The target was the DUF1601 domain-containing protein from Coxiella burnetii.

Target sequence: MGFNIFLIPIQCAIAKNVERLNPQGIANTLWTLATMNVRRRELEVQGLSDRLLDAVYYNAEQFNSQDIANTLWALAAMGMRWRELEEQGLSDRLLPRLKFF

Starting antibody Fv, numbered sequentially along each chain: VH: EVQLVQSGAEVKKPGESLKISCKASGYSFTLYRIGWVRQMPGKGLEWMGIITIRNSDTRYSPSFQGQVTISADKSISTAYLQWSSLKASDTAMYYCARARISSYALAYWGQGTLVTVSS VL: DIQMTQSPSSLSASVGDRVTITCQASQDIFIYLNWYQQKPGKAPKLLIYDADSLQTGVPSRFSGSGSGTDFTLTISSLQPEDIATYYCQQGFPTSPSTFGQGTKVEIK

The predicted pose of the binder on its target:
């Protein structure tokens, strides 16, 4: 298991705070990880991808259009496929919010 | 006020089936996971498995895979643990517990269901 | 499957003593170690989650530390109501969870 040592403090901070993030916090966290070029594999070895997806699911009804856009862009940039969103139940939670643009 | 209320104690014979329940209230049922924990008389805690309610995904301890079924009914906010054929070695206390959000840490526990299996 | 080895199996201490219980995982579980207290005849109670985060309503004399494979629960000043069995649990998101075997804490 290979670690990027510069990501360990960030991964720990995310793990400690993920359940306290509000919708904007979740979207900003995902957007920041994507713009820092953090790959999905790096999050998966610490179990963080599942936790972040849970947080999106938990907060989906409170996301505004910007939160949704940033979240979808970030997930795509990190390699998430639409089928995976469907399997997680996220497409059903997010699609109704998209209709209100 | 999160509450998990489990079905009452059971006295069964070997070979009988059983389905015990865990009724959740005080929170949005689909947002969390519910786990099941066995405690044999005088013994420690054993993790049996967990269900992710939103997609019905279940994960079992290898020791319990194929031995029990974990399920849920979203319409009545209830999780279940069931056996198709009980053994005397299934005699134990069974707890359901709800995890913290986005987590596998078991924060809220039911009162337990005592299952006794004897000839 | 991840094995959890808890030490000691039991201990006796005086009121006011500092008590330390350790838990070792057979592989790296990052911070995903939780601690529970179980009093006789009661359901377990979550004390510490994610290695060092205190669950709501838990007294501040309880603290957790560690990451990776080695974790510690500390009771800074043991109280009579702390007589219980304590369990660690690894909750790594991609693996089936496991409990340690428990540590019984008694007052001398």
């Amino acid at each position: 298991m290979g670690f990027n040592i510069f990501l360990i403090p960030i991964q720990c901070a995310i793990a400690k705070n993920v359940e306290r993030l509000n919708p904007q916090g979740i979207a900003n966290t995902l957007w920041t990880l994507a713009t820092m070029n953090v790959r999905r594999r790096e999050l998966e070895v610490q179990g963080l991808s599942d936790r972040l997806l849970d947080a999106v699911y938990y907060n989906a009804e409170q996301f505004n259009s910007q939160d949704i856009a940033n979240t979808l862009w970030a997930l795509a940039a990190m390699g998430m496929r639409w089928r995976e969103l469907e399997e997680q139940g996220l497409s059903d939670r997010l699609l109704p919010r998209l209709k209100f643009f | 006020e999160v509450q998990l209320v489990q079905s009452g104690a059971e006295v069964k014979k070997p070979g009988e089936s059983l389905k015990i329940s865990c009724k959740a209230s005080g929170y949005s049922f689909t947002l969390y996971r519910i786990g099941w924990v066995r405690q044999m008389p005088g013994k420690g805690l054993e993790w049996m498995g967990i269900i992710t309610i939103r997609n019905s995904d279940t994960r079992y301890s290898p020791s319990f895979q194929g031995q029990v079924t974990i399920s849920a009914d979203k319409s009545i906010s209830t999780a279940y643990l069931q056996w198709s054929s009980l053994k005397a070695s299934d005699t134990a206390m069974y707890y359901c517990a709800r995890a913290r959000i986005s987590s596998y840490a078991l924060a809220y526990w039911g009162q337990g269901t005592l299952v006794t299996v004897s000839s | 499957d991840i094995q959890m080895t808890q030490s000691p199996s039991s201990l006796s201490a005086s009121v006011g003593d500092r008590v330390t219980i350790t838990c070792q995982a057979s592989q790296d579980i990052f911070i995903y170690l939780n601690w529970y207290q179980q009093k006789p005849g009661k359901a377990p109670k979550l004390l510490i989650y994610d290695a060092d985060s205190l669950q709501t309503g838990v007294p501040s004399r309880f603290s957790g530390s560690g990451s990776g494979t080695d974790f510690t629960l500390t009771i800074s000043s043991l109280q009579p109501e702390d007589i219980a069995t304590y369990y660690c649990q690894q909750g790594f998101p991609t693996s089936p969870s496991t409990f340690g075997q428990g540590t019984k804490v008694e007052i001398k």

Every structure described here, and every gain, loss or lack of change in binding, was computed rather than measured.

In step 1, the predicted change in binding for heavy-chain R54→Y / light-chain P93→Y was a large decrease. The arginine had formed a salt bridge with target D54, hydrogen-bonded to target Q88 and lain against target Y57, while the proline had rested on target G47 and R51. The variant could not be placed reliably, and neither tyrosine could be singled out.

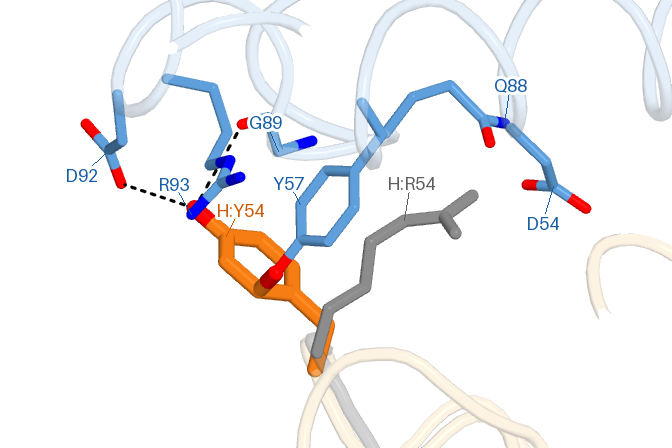
Heavy-chain R54→Y near target D54, Y57 and Q88, with the old side chain gray, the new one orange and target residues blue. Here and below, any dashes link polar atoms that lie close in one sampled model; the text goes by what most predictions agree on, which may be fewer bonds.

For the light-chain P93→W variant of step 2, the interface was modelled to bind far worse. No dependable pose emerged, though the space beside target G47 and R51 was plausibly too small for an indole ring.

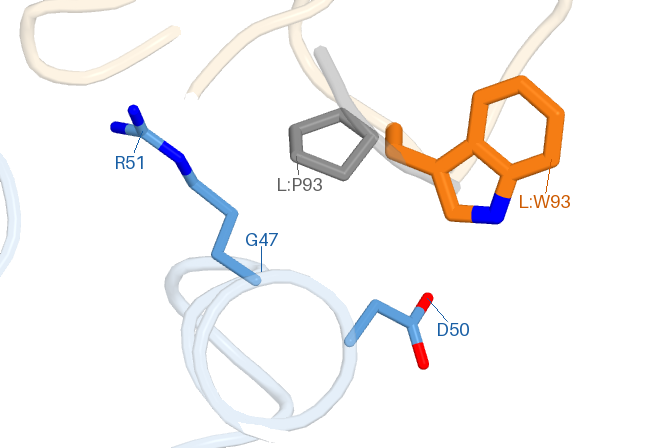
Light-chain P93→W, laid onto the earlier pose, near target G47, D50 and R51.

In step 3, heavy-chain L31→I / light-chain S53→Y was predicted to leave binding about as tight as in the running best. Isoleucine met target Y57 and Y58 as leucine had. Tyrosine reached target K16 and R20, where serine had lacked a steady partner, but these added contacts brought no net benefit, and the starting design stayed.

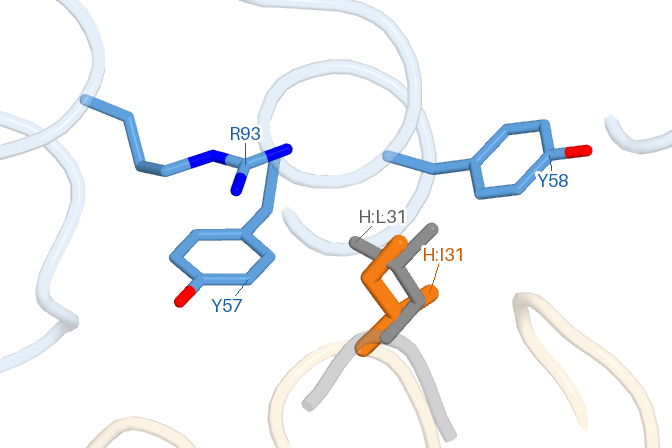
Heavy-chain L31→I beside target Y57, Y58 and R93.

In step 4, the computed change for heavy-chain L31→F / light-chain P93→V was a large increase in binding. Phenylalanine kept target Y57 and Y58 and extended to target R93, while valine only grazed target G47, giving up proline's packing. An aromatic ring may have suited the two tyrosines, although the replacements were not tested apart here. Both entered the running best.

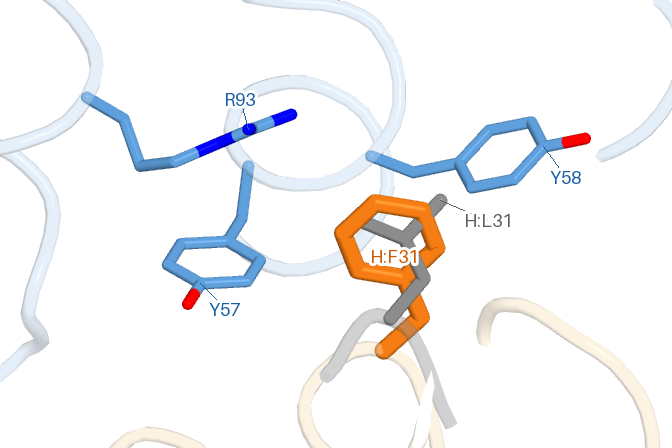
Heavy-chain L31→F beside target Y57, Y58 and R93.

For step 5, heavy-chain Y104→L / light-chain F30→L, the interface was predicted to bind far worse. The tyrosine had hydrogen-bonded to target D50, and the phenylalanine had covered target I8, V45 and Q46. Leucine offers neither a hydroxyl nor a broad ring, but without a trustworthy pose the cause remained open.

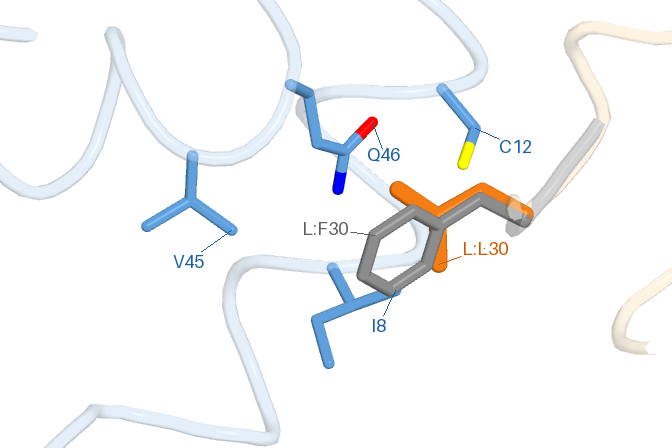
Light-chain F30→L, laid onto the earlier pose, near target I8, C12, V45 and Q46.

Heavy-chain R54→K, in step 6, was expected to make a far looser binder. Lysine preserved the salt bridge to target D54 and the contact with target Y57, but lost the hydrogen bonds to target Q88 and the packing against target L53. Heavy-chain N55 also lost its bond to that glutamine. Charge alone seemed insufficient, probably because arginine's branched guanidinium group could engage several partners at once.

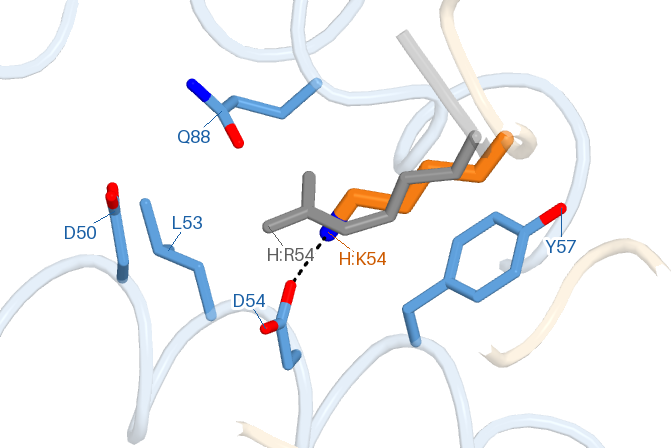
Heavy-chain R54→K among target L53, D54, Y57 and Q88.

In step 7, the modelled effect of light-chain V93→T was a decrease in binding. Threonine brushed target G47, as valine had, and also target D50, while neighbouring light-chain contacts shifted. The two side chains are similar in shape, so an unsatisfied hydroxyl may have been the cost, though such faint contacts explained little.

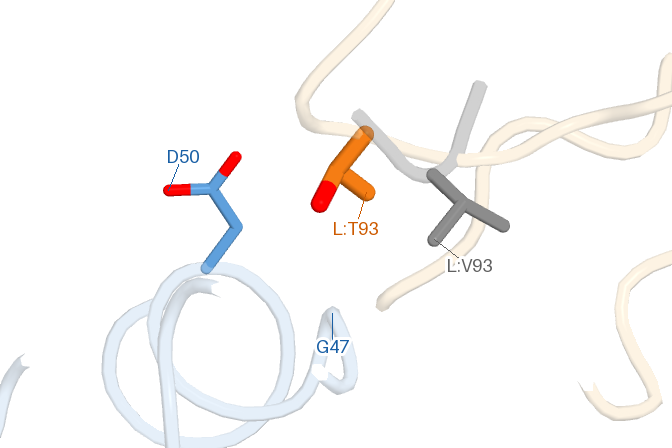
Light-chain V93→T near target G47 and D50, with the old binder laid onto the new pose.

For the light-chain Y49→K variant of step 8, the interface was computed to bind far worse. This framework tyrosine had only skimmed target E19. Lysine might have paired with that acid, yet no reliable pose was found, and the old contact did not explain so large a loss.

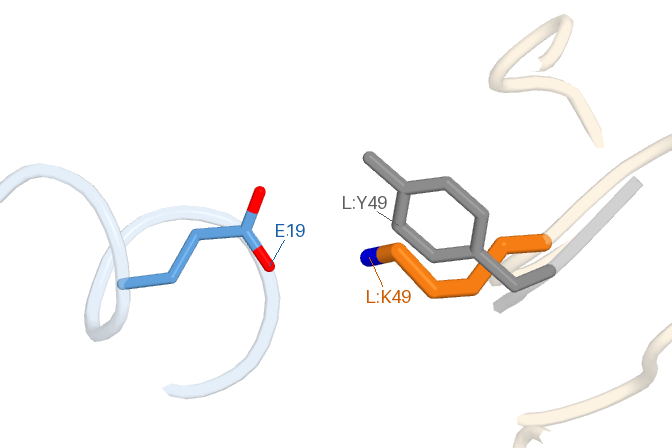
Light-chain Y49→K, laid onto the earlier pose, near target E19.

In step 9, heavy-chain R54→Y / S103→T was predicted to loosen binding greatly. Tyrosine traded the salt bridge with target D54 for a hydrogen bond, and the hydrogen bonds with target Q88 for simple packing. Threonine settled against target R51, which serine had hardly reached. Given step 6, losing the arginine was the likelier cause.

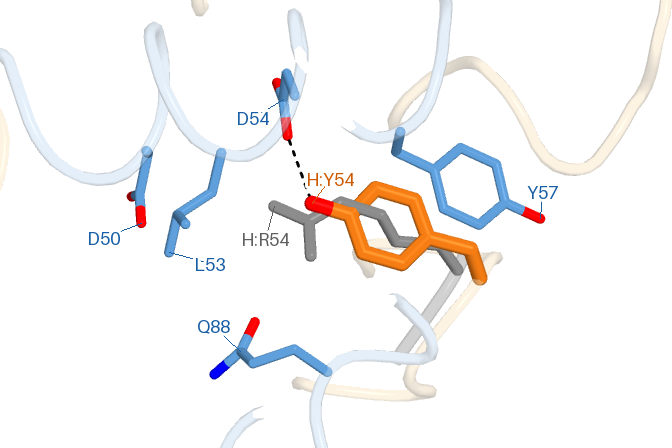
Heavy-chain R54→Y among target L53, D54, Y57 and Q88.

In step 10, the computed change for light-chain F30→L / T94→K was a large decrease in binding. Both original residues had touched target V45, and the variant had no dependable pose. The replacement shared with step 5 cast suspicion on losing the phenylalanine, although it was never tested alone.

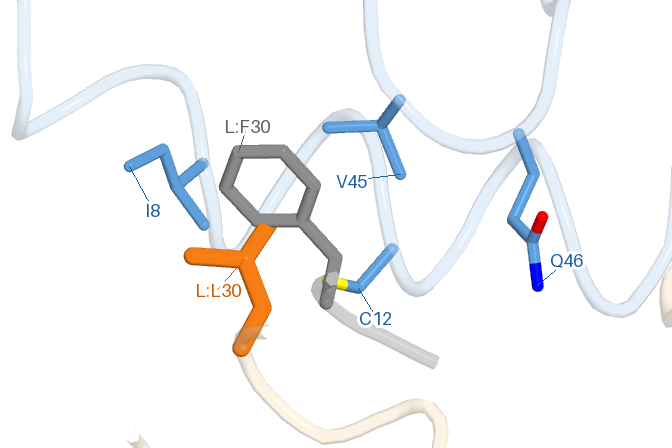
Light-chain F30→L near target I8, C12, V45 and Q46.

For step 11, heavy-chain S102→F / S103→Q, the interface was modelled to bind better. Where heavy-chain S102 had met only target R51, phenylalanine spread across target V18, E19, R51, D54, A55 and Y58. Glutamine replaced a glancing contact with a hydrogen bond to target E19 and packing against target R51. The ring appeared to fill a hollow between helices, though either replacement could have contributed. Both were carried forward.

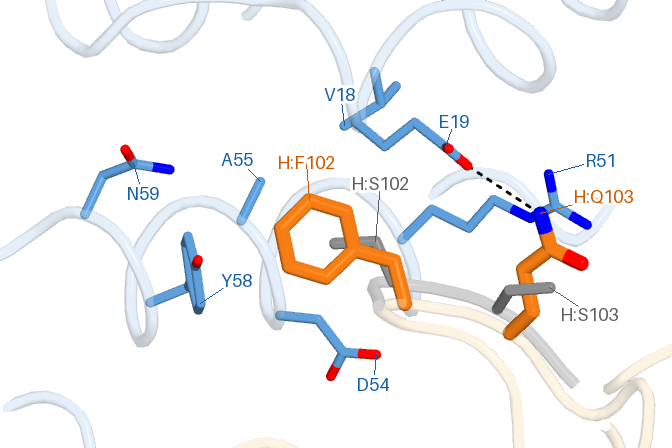
Heavy-chain S102→F / S103→Q among target V18, E19, R51, D54, A55 and Y58.

Heavy-chain T30→E / I101→V, in step 12, was expected to bind about as tightly as the running best. Glutamate kept the hydrogen bond to target Y57 and added a salt bridge to target R93, while valine retained isoleucine's contacts with target E19 and Y58. The cost of stripping water from the charges may have offset their attraction. Neither replacement was kept.

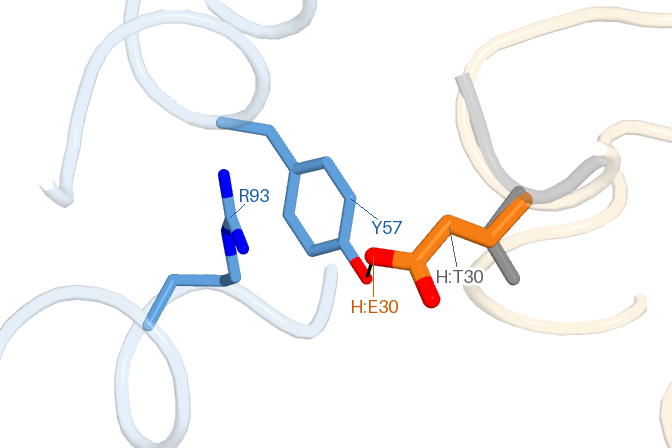
Heavy-chain T30→E beside target Y57 and R93.

In step 13, the predicted effect of heavy-chain F31→R / light-chain Y32→L was a decrease in binding. Arginine held target Y58 but lost target Y57 and R93, perhaps repelled by the latter. Leucine still touched target Q46 but gave up the hydrogen bond to its backbone, along with packing against target A15, G47 and R51. Either missing ring could have mattered.

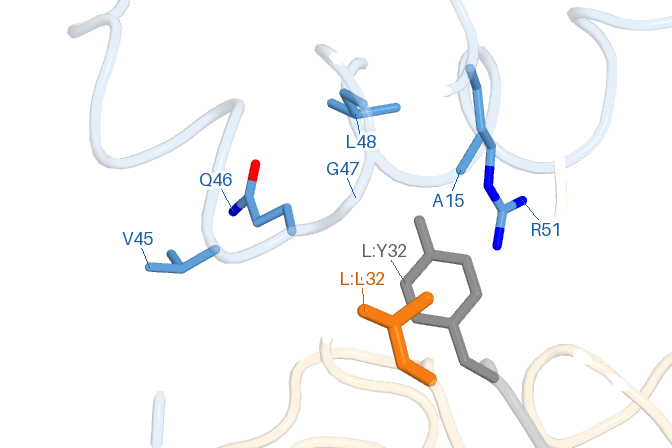
Light-chain Y32→L among target A15, Q46, G47 and R51.

For the heavy-chain R54→F / F102→N variant of step 14, the interface was computed to bind far worse. No credible pose remained. Phenylalanine could not supply arginine's polar bonds to target D54 and Q88, and asparagine was probably too small and polar to cover target V18, A55 and Y58.

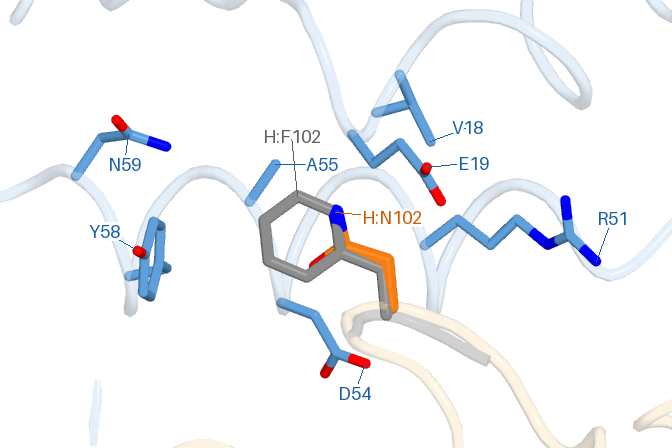
Heavy-chain F102→N near target V18, E19, R51, D54, A55 and Y58.

Light-chain F92→P, in step 15, was predicted to make a tighter binder, and it joined the running best. Phenylalanine had leaned on target V45 and Q46, whereas proline had no lasting partner, so the contacts did not explain the gain. Proline's restricted backbone may have steadied the loop.

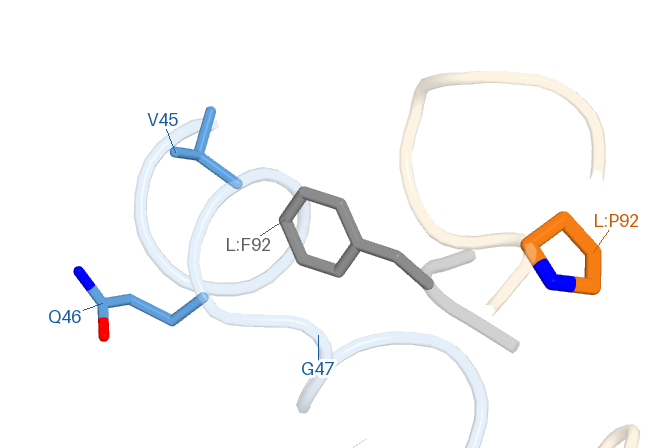
Light-chain F92→P near target V45, Q46 and G47.

In step 16, the modelled change in binding for heavy-chain I101→L / Y104→T was negligible, and neither replacement was kept. Leucine met target Y58 as isoleucine had, while threonine gave up tyrosine's hydrogen bond and packing with target D50. That tyrosine thus seemed dispensable, further implicating light-chain F30→L in step 5.

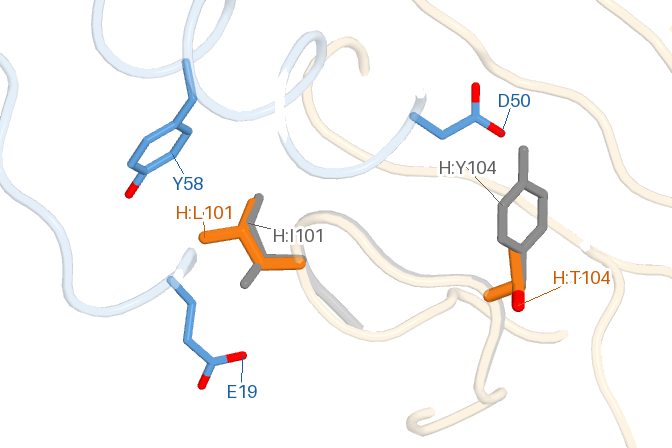
Heavy-chain I101→L / Y104→T near target E19, D50 and Y58.

For step 17, light-chain S53→D / V93→P, the interface was predicted to bind worse. Aspartate turned a hydrogen bond with target K16 into a salt bridge, and proline sat more firmly on target G47 than valine had. However, light-chain Y32 lost its contact with target A15 and its bond to the backbone of target G47. A second consecutive proline may have distorted the loop, though the aspartate could also have contributed.

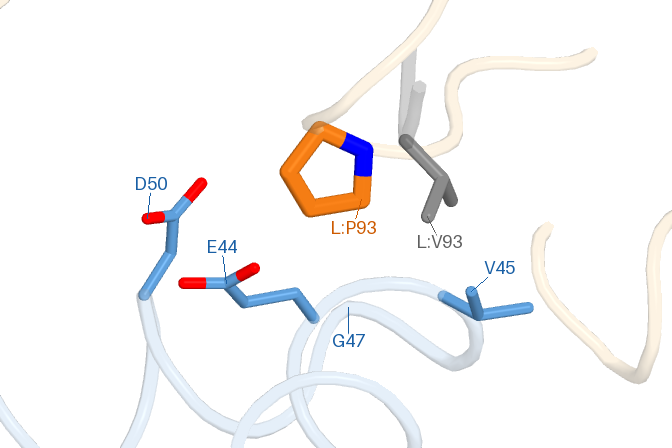
Light-chain V93→P near target E44, V45, G47 and D50.

The best design overall came from step 15 and was predicted to bind far better than the start, with a confidently modelled interface. It carried heavy-chain L31→F / S102→F / S103→Q and light-chain F92→P / P93→V.

Final sequence: VH: EVQLVQSGAEVKKPGESLKISCKASGYSFTFYRIGWVRQMPGKGLEWMGIITIRNSDTRYSPSFQGQVTISADKSISTAYLQWSSLKASDTAMYYCARARIFQYALAYWGQGTLVTVSS VL: DIQMTQSPSSLSASVGDRVTITCQASQDIFIYLNWYQQKPGKAPKLLIYDADSLQTGVPSRFSGSGSGTDFTLTISSLQPEDIATYYCQQGPVTSPSTFGQGTKVEIK

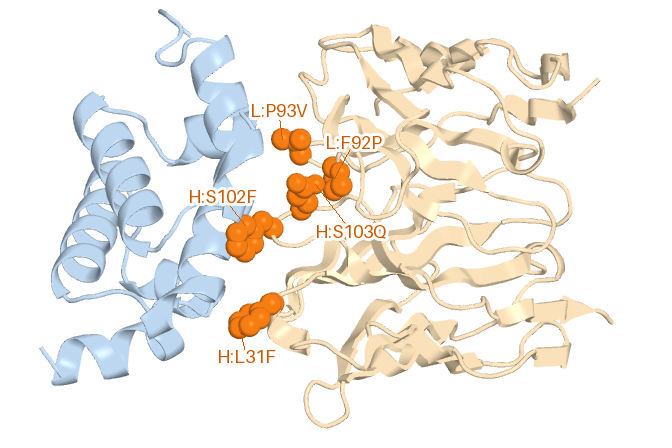
The whole final complex, with the target pale blue, the binder pale orange and the side chains that differ from the start as orange spheres.

Against this target, the predictions most clearly favored arginine at heavy-chain 54, bridging target D54 and Q88, where even lysine fell far short. Paired replacements also supported aromatic rings at heavy-chain 31, against target Y57 and Y58, and at heavy-chain 102, over target V18, A55 and Y58, with heavy-chain Q103 alongside. Similar evidence favored keeping light-chain F30 and Y32. Salt bridges that were never varied surrounded these contacts: heavy-chain R33, R59 and R100 met target D54, D50 and E19, and light-chain D50 and D52 met target R51 and K16.

In the light chain, the predictions preferred proline at 92 and valine at 93, and disfavored a bulky ring or threonine at 93 and lysine at 49. They gave no reason to pursue extra salt bridges for their own sake, since neither variant that added one improved on the running best.